# Nanobody substitutions at the surface of a PASTA domain-containing protein

The target is a PASTA domain-containing protein from Actinotignum timonense, and the sequence used may represent only one domain of it. The binder is a 120-residue nanobody. All structures here are computational models, and the binding outcomes are predicted from them rather than measured.

Target sequence: MPELATGLTQARSQMEALGLTVETEVRGGNGAAPGTVLGSDPEAGSRVRPGSTVELLVAGAAPDSTVPDVADMAEAEARAVLEKAGFQVQVRYRETRAAAPGTVLRQDPGPGVSAAPGQKVTLIIAAR

Starting nanobody: QVQLVESGGGLVQAGGSLRLSCAASGSISNLLVMGWYRQAPGKQREVVATSTSEGRIYYADSVKGRFTISRDNDKNTVDLQMNNLKPEDTADYYCRAFEFIGGPRISSYWGQGTQVTVSS

Predicted complex (target, then binder):
């Protein structure tokens, strides 16, 4: 196995030029840009014969994940939690005396719902 | 499991200063947010200030310019320097922390509280 290019397109072309069949396994949640080659089987430096199959481990889009429950958190805390979980945060305010100002009243999607990476979570925040 | 212990409360005259400290201990993995809440008698508990492990800071409007939060990630401590104290700052002050323990799991912890009384 030669040293691999870090991009899938380039790595596939390298392997196909050597007469190899390329299969891919996508791994999400690893922080690498989609399409980054993370590794191979056989590993780099291994001896392979023409016509052999090589499996590339490729960074994909992160899989869906469950939205955290941020009810009753302060807006800043909820934002930190949701952003750490990979979501984008949008806020709207509702005048109410039911909770202290700055408190999360509601979230959409609700807690426990599966959502795509980078999906918006809208918070309704108590305002005076 | 994480335990939070506050210290530094007491009685102070209006215009004075106090410094609160909170230390986290136990099995700590990732304290994403540490901060301070307060509750005066007969009122809802409200956020005072928060600090994320990445350095983002938030202050309630009522304390901006008077209070300063600081965090030491190595010691897992968060301090609140309270200057120019007013009688309306009189409350029980509570440390709160959020731990990211994997996937969507967040654990939240409260300290037992420390009383601040500001006399006129």
């Amino acid at each position: 196995m030669p040293e691999l290019a870090t991009g899938l397109t380039q790595a596939r072309s390298q392997m196909e030029a050597l007469g190899l069949t390329v299969e891919t396994e996508v791994r999400g949640g690893n922080g690498a840009a989609p399409g980054t080659v993370l590794g191979s089987d056989p590993e780099a430096g291994s001896r392979v014969r023409p016509g052999s199959t090589v499996e590339l481990l490729v960074a994909g889009a992160a899989p869906d994940s469950t939205v955290p429950d941020v009810a009753d958190m302060a807006e800043a805390e909820a934002r930190a939690v949701l952003e750490k979980a990979g979501f984008q945060v949008q806020v709207r305010y509702r005048e109410t005396r039911a909770a202290a100002p700055g408190t999360v009243l509601r979230q959409d999607p609700g807690p426990g719902v599966s959502a795509a990476p980078g999906q918006k979570v809208t918070l309704i925040i108590a305002a005076r | 499991q994480v335990q939070l212990v506050e210290s530094g409360g007491g009685l102070v005259q209006a215009g004075g200063s106090l410094r609160l400290s909170c230390a986290a201990s136990g099995s700590i993995s990732n304290l994403l947010v540490m901060g301070w809440y307060r509750q005066a008698p007969g009122k809802q508990r409200e956020v005072v200030a928060t600090s994320t492990s990445e350095g983002r800071i938030y202050y309630a409007d009522s304390v901006k310019g008077r209070f300063t939060i600081s965090r030491d990630n190595d010691k897992n401590t968060v301090d609140l320097q309270m200057n120019n104290l007013k009688p309306e700052d009189t409350a029980d002050y509570y440390c709160r922390a959020f731990e990211f323990i994997g996937g969507p799991r967040i654990s939240s912890y409260w300290g037992q509280g420390t009383q601040v009384t500001v006399s006129s």

Residues are numbered sequentially along each chain, not by an antibody convention. The site centers on a target helix that presents A76, E77, A80, V81, E83, K84 and A85. Beside it lie strand residues S65 and T66, a loop carrying P68, M73 and A74, and a further loop spanning R97 to P101.

The starting nanobody meets this surface with all three CDRs and part of its framework. Each mutant is compared with the parent sequence, meaning the best design up to that point.

## P104S

P104S, in CDR3, is predicted to be neutral. The proline rests against target T66, whereas serine hydrogen-bonds to the T66 backbone. The polar contact may simply offset the lost packing, and the parent sequence is retained.

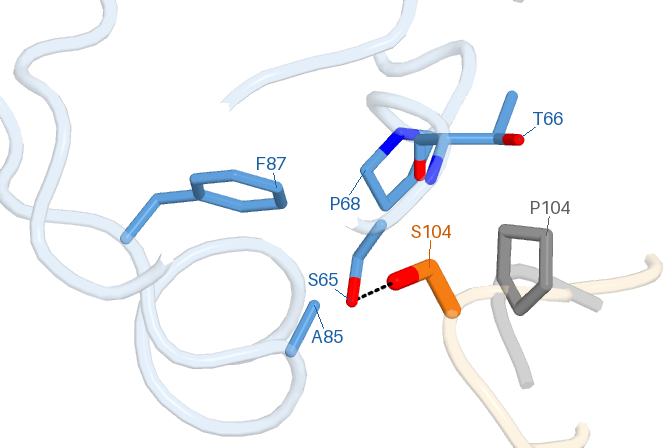
P104S near target S65, T66, P68, A85 and F87, with the old side chain gray, the new one orange and target residues blue. In every panel, a dashed line is a polar contact in that particular model; some don't hold up in repeat predictions, and the text doesn't count them.

## R56Y, F100I and I106N

The mutant combining R56Y in CDR2 with F100I and I106N in CDR3 is expected to be a weaker binder. In the parent sequence, R56 forms a salt bridge with target E83, F100 lies against K84, and I106 covers V81. The mutant cannot be placed reliably on the target. Losing a charge pair and nonpolar surface could both matter, but their effects cannot be separated. The set is dropped.

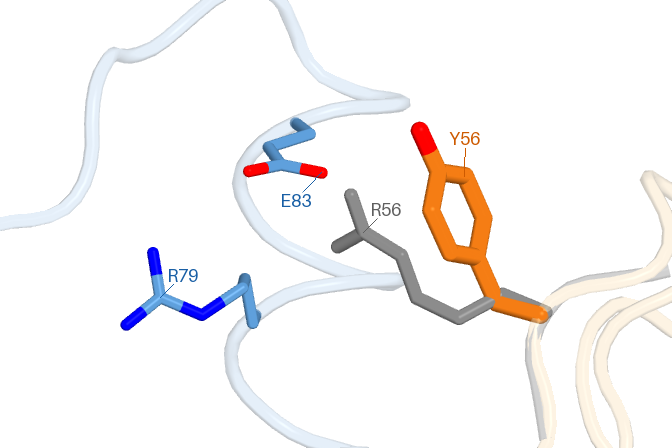
R56Y near target R79 and E83, with the mutant overlaid on the parent pose.

## F98I

F98I, in CDR3, is expected to enhance affinity greatly. Isoleucine keeps the packing that phenylalanine makes against target M73 and E77, and framework Y37 gains a hydrogen bond to the backbone of target A74. A compact aliphatic side chain probably lets the surrounding surfaces fit together better than a ring does. This mutant becomes the parent sequence.

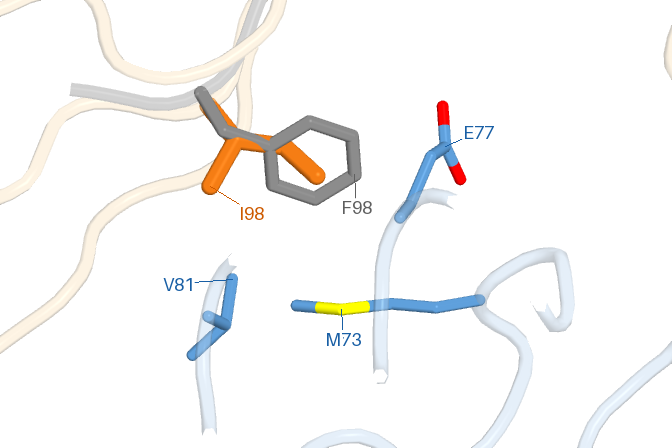
F98I beside target M73, E77 and V81.

## P104N

P104N is predicted to be advantageous. Where proline only leans on target T66, asparagine hydrogen-bonds to S65 and the T66 backbone and packs against P68 and A85. Serine also reaches that backbone without benefit, so the gain plausibly comes from the longer amide side chain engaging more of the site. N104 is carried forward.

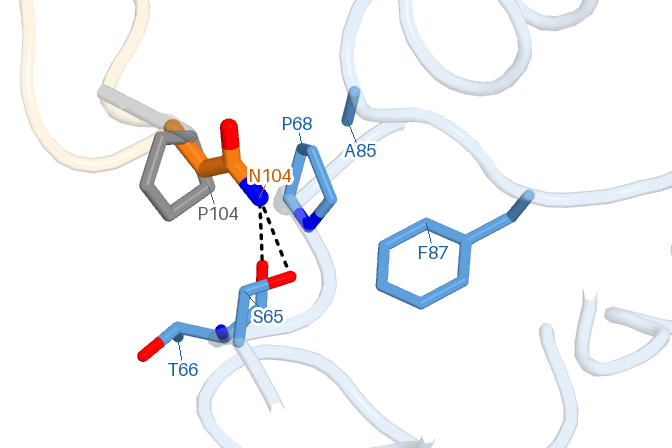
P104N among target S65, T66, P68, A85 and F87.

## V33F

With V33F in CDR1, the nanobody is expected to be a much weaker binder. Both side chains contact target E77, but binder L32 loses its contact with A80, and the bond from Y37 to the A74 backbone disappears. A new salt bridge between binder E54 and target K84 does not compensate. The ring seems too bulky this close to the helix, so V33 stays.

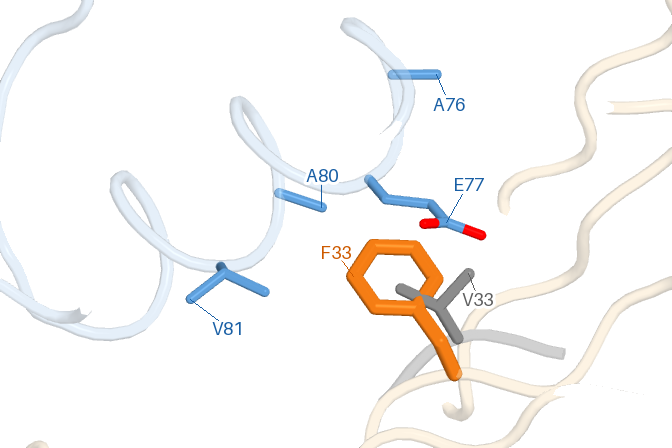
V33F facing target A76, E77, A80 and V81.

## T52Y, I98N and N104F

Together, T52Y in CDR2 and I98N and N104F in CDR3 are predicted to be severely damaging, and no dependable bound structure emerges. T52 only grazes target A80 in the parent sequence, and tyrosine adds bulk there. I98N puts a polar group where isoleucine meets M73, while N104F removes the amide that bonds near T66. Any of these could contribute, and none is adopted.

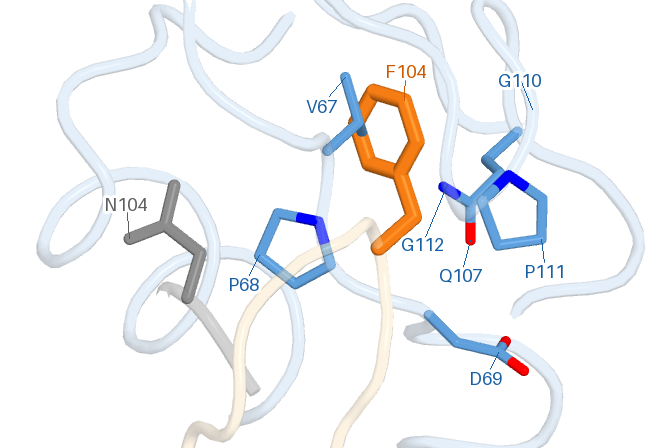
N104F overlaid on the parent pose, with target V67, P68, D69, Q107, G110, P111 and G112.

## I106K

The CDR3 substitution I106K is expected to reduce affinity sharply. Isoleucine sits against target M73 and V81, whereas the lysine mutant has no trustworthy pose. A charged group is probably a poor match for this hydrophobic patch, where it would shed water without an obvious partner. The parent sequence is unchanged.

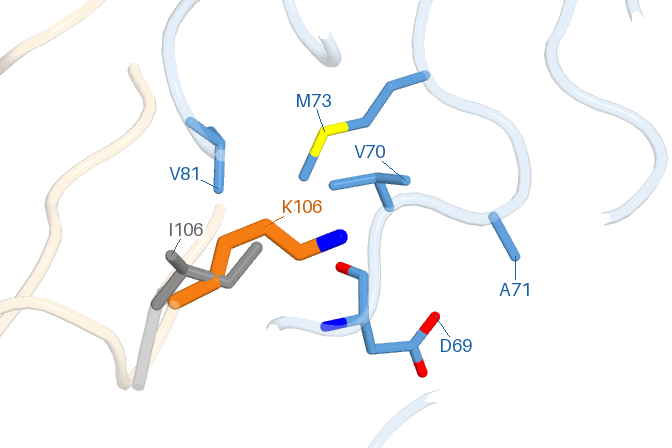
I106K overlaid on the parent pose, near target D69, V70, A71, M73 and V81.

## L32V

L32V, in CDR1, is predicted to be tolerated. Leucine spans target A80, V81 and K84, while the shorter valine reaches only K84. Binder T52 and F100 take up contacts with A80 and V81, respectively, which may balance this loss and others at binder Q44, N104 and I106. With no net gain, L32 is retained.

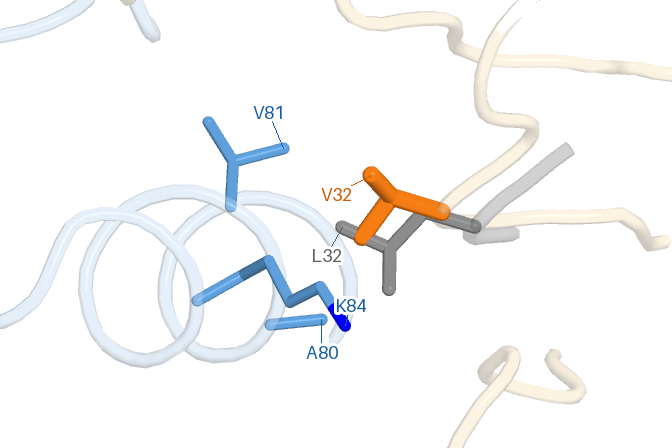
L32V against target A80, V81 and K84.

## S53D, I106V and S108T

The mutant carrying S53D in CDR2 with I106V and S108T in CDR3 is expected to be a stronger binder. Position 53 has no stable target contact before or after. V106 preserves the packing against target M73 and V81, and T108 brushes M73, which serine does not consistently reach. Binder F100 also gains contact with V81, and the G103 backbone hydrogen-bonds to target T66.

CDR3 may settle more closely onto the site, although no single substitution can be credited. All three enter the parent sequence.

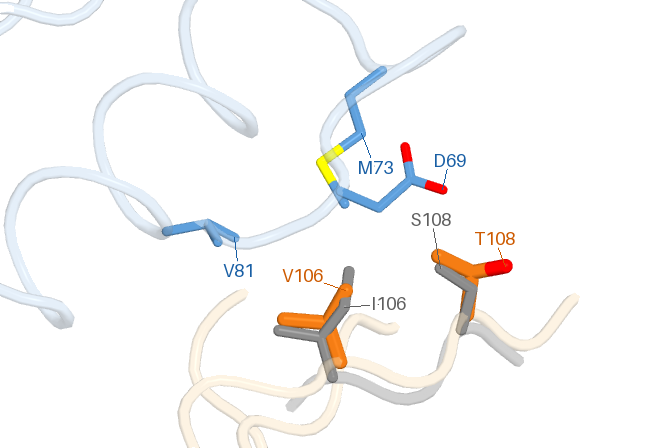
I106V and S108T near target D69, M73 and V81.

## I98V

I98V is expected to leave affinity essentially unchanged. Valine keeps the contact with target E77 but no longer reaches M73. A small branched side chain therefore appears sufficient here, even without that contact. I98 remains in place.

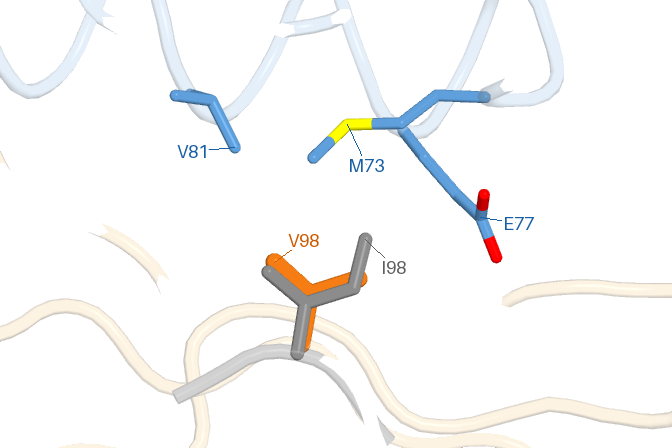
I98V beside target M73, E77 and V81.

## Y58N

In CDR2, Y58N is predicted to be tolerated. Tyrosine and asparagine both rest on target A76, suggesting that this small contact does not require an aromatic ring. The parent sequence keeps Y58.

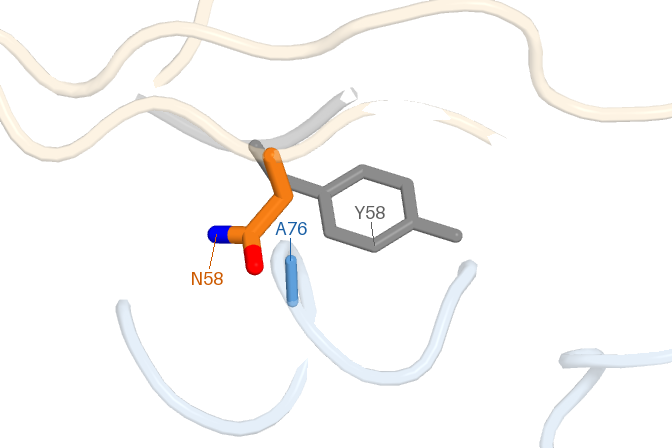
Y58N next to target A76.

## V33H, R56Y and F100D

Combining V33H, R56Y and F100D is expected to give a far weaker binder, whose position on the target is uncertain. Histidine adds a ring where V33 lightly touches target E77 and A80, and tyrosine cannot reproduce the R56 salt bridge to E83. Aspartate places a charge where F100 covers V81, K84 and A85. Each is a plausible liability, but this mutant does not distinguish among them and is discarded.

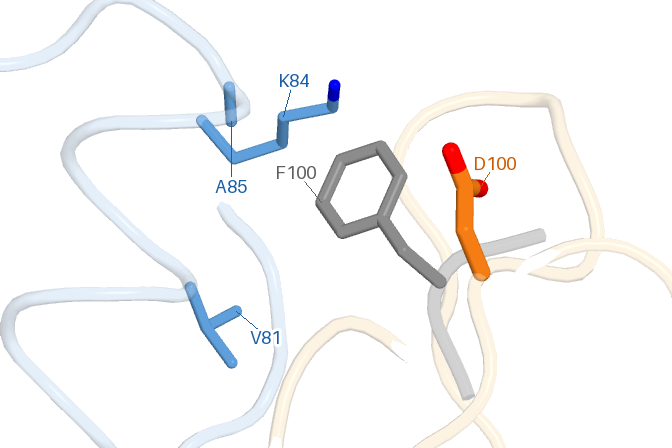
F100D overlaid on the parent pose, with target V81, K84 and A85.

## I98Y

I98Y is predicted to be highly damaging. Tyrosine still packs against target M73 and E77 and adds a hydrogen bond to E77, but binder R96 loses its salt bridge to that glutamate. Contacts from binder L32 to A80 and from F100 to A85 also vanish, although F100 reaches P68 and E54 pairs with K84. As with phenylalanine, the ring probably crowds the interface, and I98 is kept.

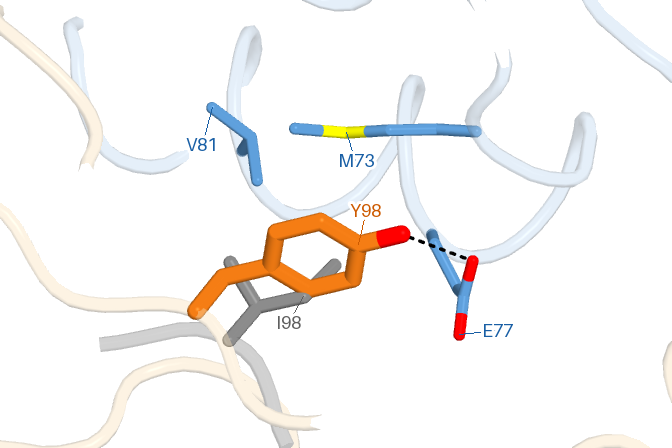
I98Y beside target M73, E77 and V81.

## L32F

L32F is expected to have little effect on affinity. Phenylalanine covers target A80, V81 and K84, as leucine does. Gains elsewhere, including the salt bridge from binder E54 to K84, accompany losses at binder F100, G103 and V106. Position 32 seems to accommodate nonpolar side chains of quite different sizes, and the parent sequence stands.

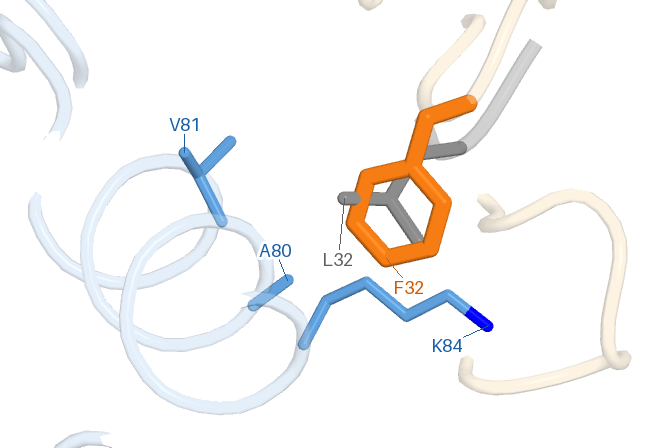
L32F against target A80, V81 and K84.

## T108D

T108D is expected to reduce affinity substantially. Threonine has only a glancing contact with target M73, and aspartate has no steady partner, yet the whole nanobody shifts. Binder L32 leaves A80 and K84, and Y37 loses its bond to the A74 backbone, while Q44, T50 and E54 make new polar contacts. The negative charge may disturb CDR3 or its approach to the target, but local contacts do not explain so large an effect. T108 is retained.

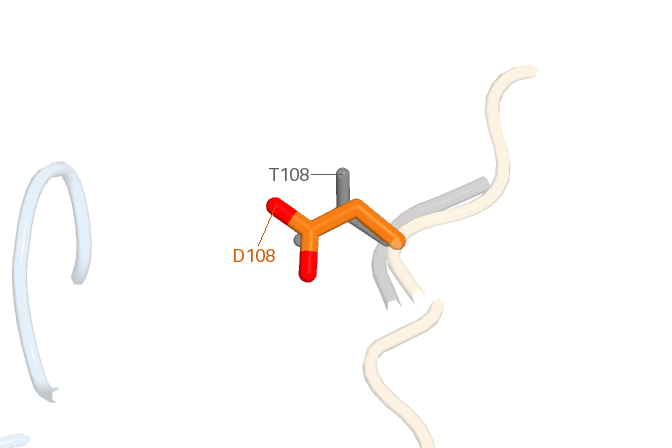
T108D, with the parent nanobody overlaid on the new pose and no target residue close enough to be drawn.

## L32Y, V33G and I98V

The combination of L32Y, V33G and I98V is predicted to be damaging. Y32 maintains contact with target A80, V81 and K84, G33 loses valine's light touch on E77 and A80, and V98 meets M73 but not E77. Binder F100, G103 and V106 also lose contacts, with gains at Y37, E54 and R56. Because I98V and the similar L32F are each tolerated alone, V33G is a reasonable suspect, though it is not tested separately. The set is not kept.

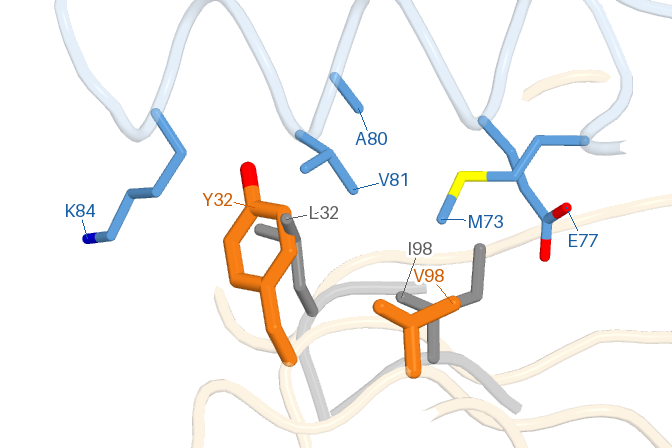
L32Y and I98V with target M73, E77, A80, V81 and K84.

## G103R

G103R, in CDR3, is predicted to be neutral. The glycine backbone hydrogen-bonds to target T66, whereas arginine only skims that residue, and binder F100 loses contact with V81. These contacts appear dispensable, and the parent sequence is again retained.

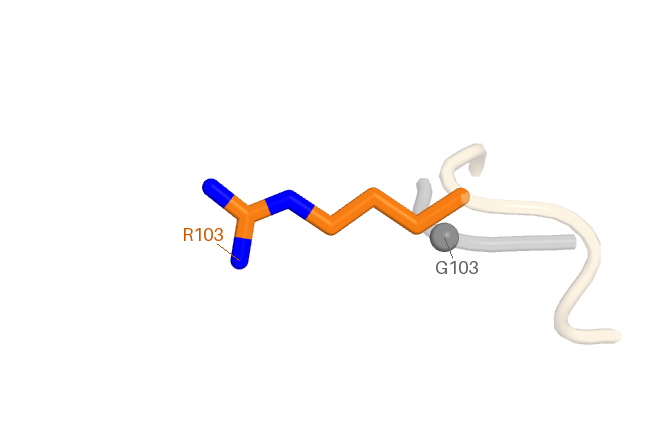
G103R, with no target residue close enough to be drawn.

## The final design

The best design carries S53D, F98I, P104N, I106V and S108T. It is expected to be a much stronger binder than the starting nanobody, and its interface is modeled with confidence.

Final nanobody: QVQLVESGGGLVQAGGSLRLSCAASGSISNLLVMGWYRQAPGKQREVVATSTDEGRIYYADSVKGRFTISRDNDKNTVDLQMNNLKPEDTADYYCRAIEFIGGNRVSTYWGQGTQVTVSS

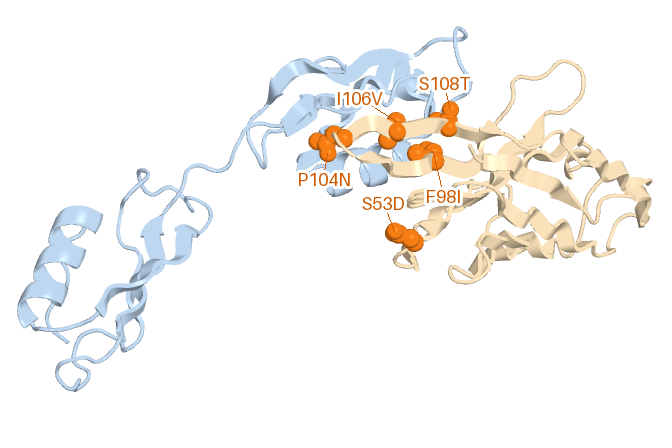
The final complex, with the target pale blue, the binder pale orange and side chains that differ from the start shown as orange spheres.

## What the target wants from a binder

The predictions favor compact hydrophobic side chains over target M73, E77 and V81: isoleucine or valine at binder positions 98 and 106, and valine at 33. Larger nonpolar residues fit along the helix around K84, where binder F100 packs and position 32 accepts valine, leucine or phenylalanine. At 104, the models prefer asparagine, which bonds to the target T66 backbone while contacting P68 and A85.

Polar contacts complete the modeled interface. Binder Y37 and R96 engage target E77, Y37 also bonds to the A74 backbone, R56 pairs with E83, and Q44 bonds to the backbone of R97 and A100. Their individual contributions are not isolated. Positions 58 and 103 appear more permissive.

The predictions argue against aromatic rings at 33 and 98, lysine at 106 and aspartate at 108. They also caution against valuing a new polar contact for its own sake, since the salt bridge from binder E54 to target K84 appears repeatedly without a predicted gain in affinity. The favored designs preserve a close fit along the helix and add hydrogen bonds that leave that fit intact.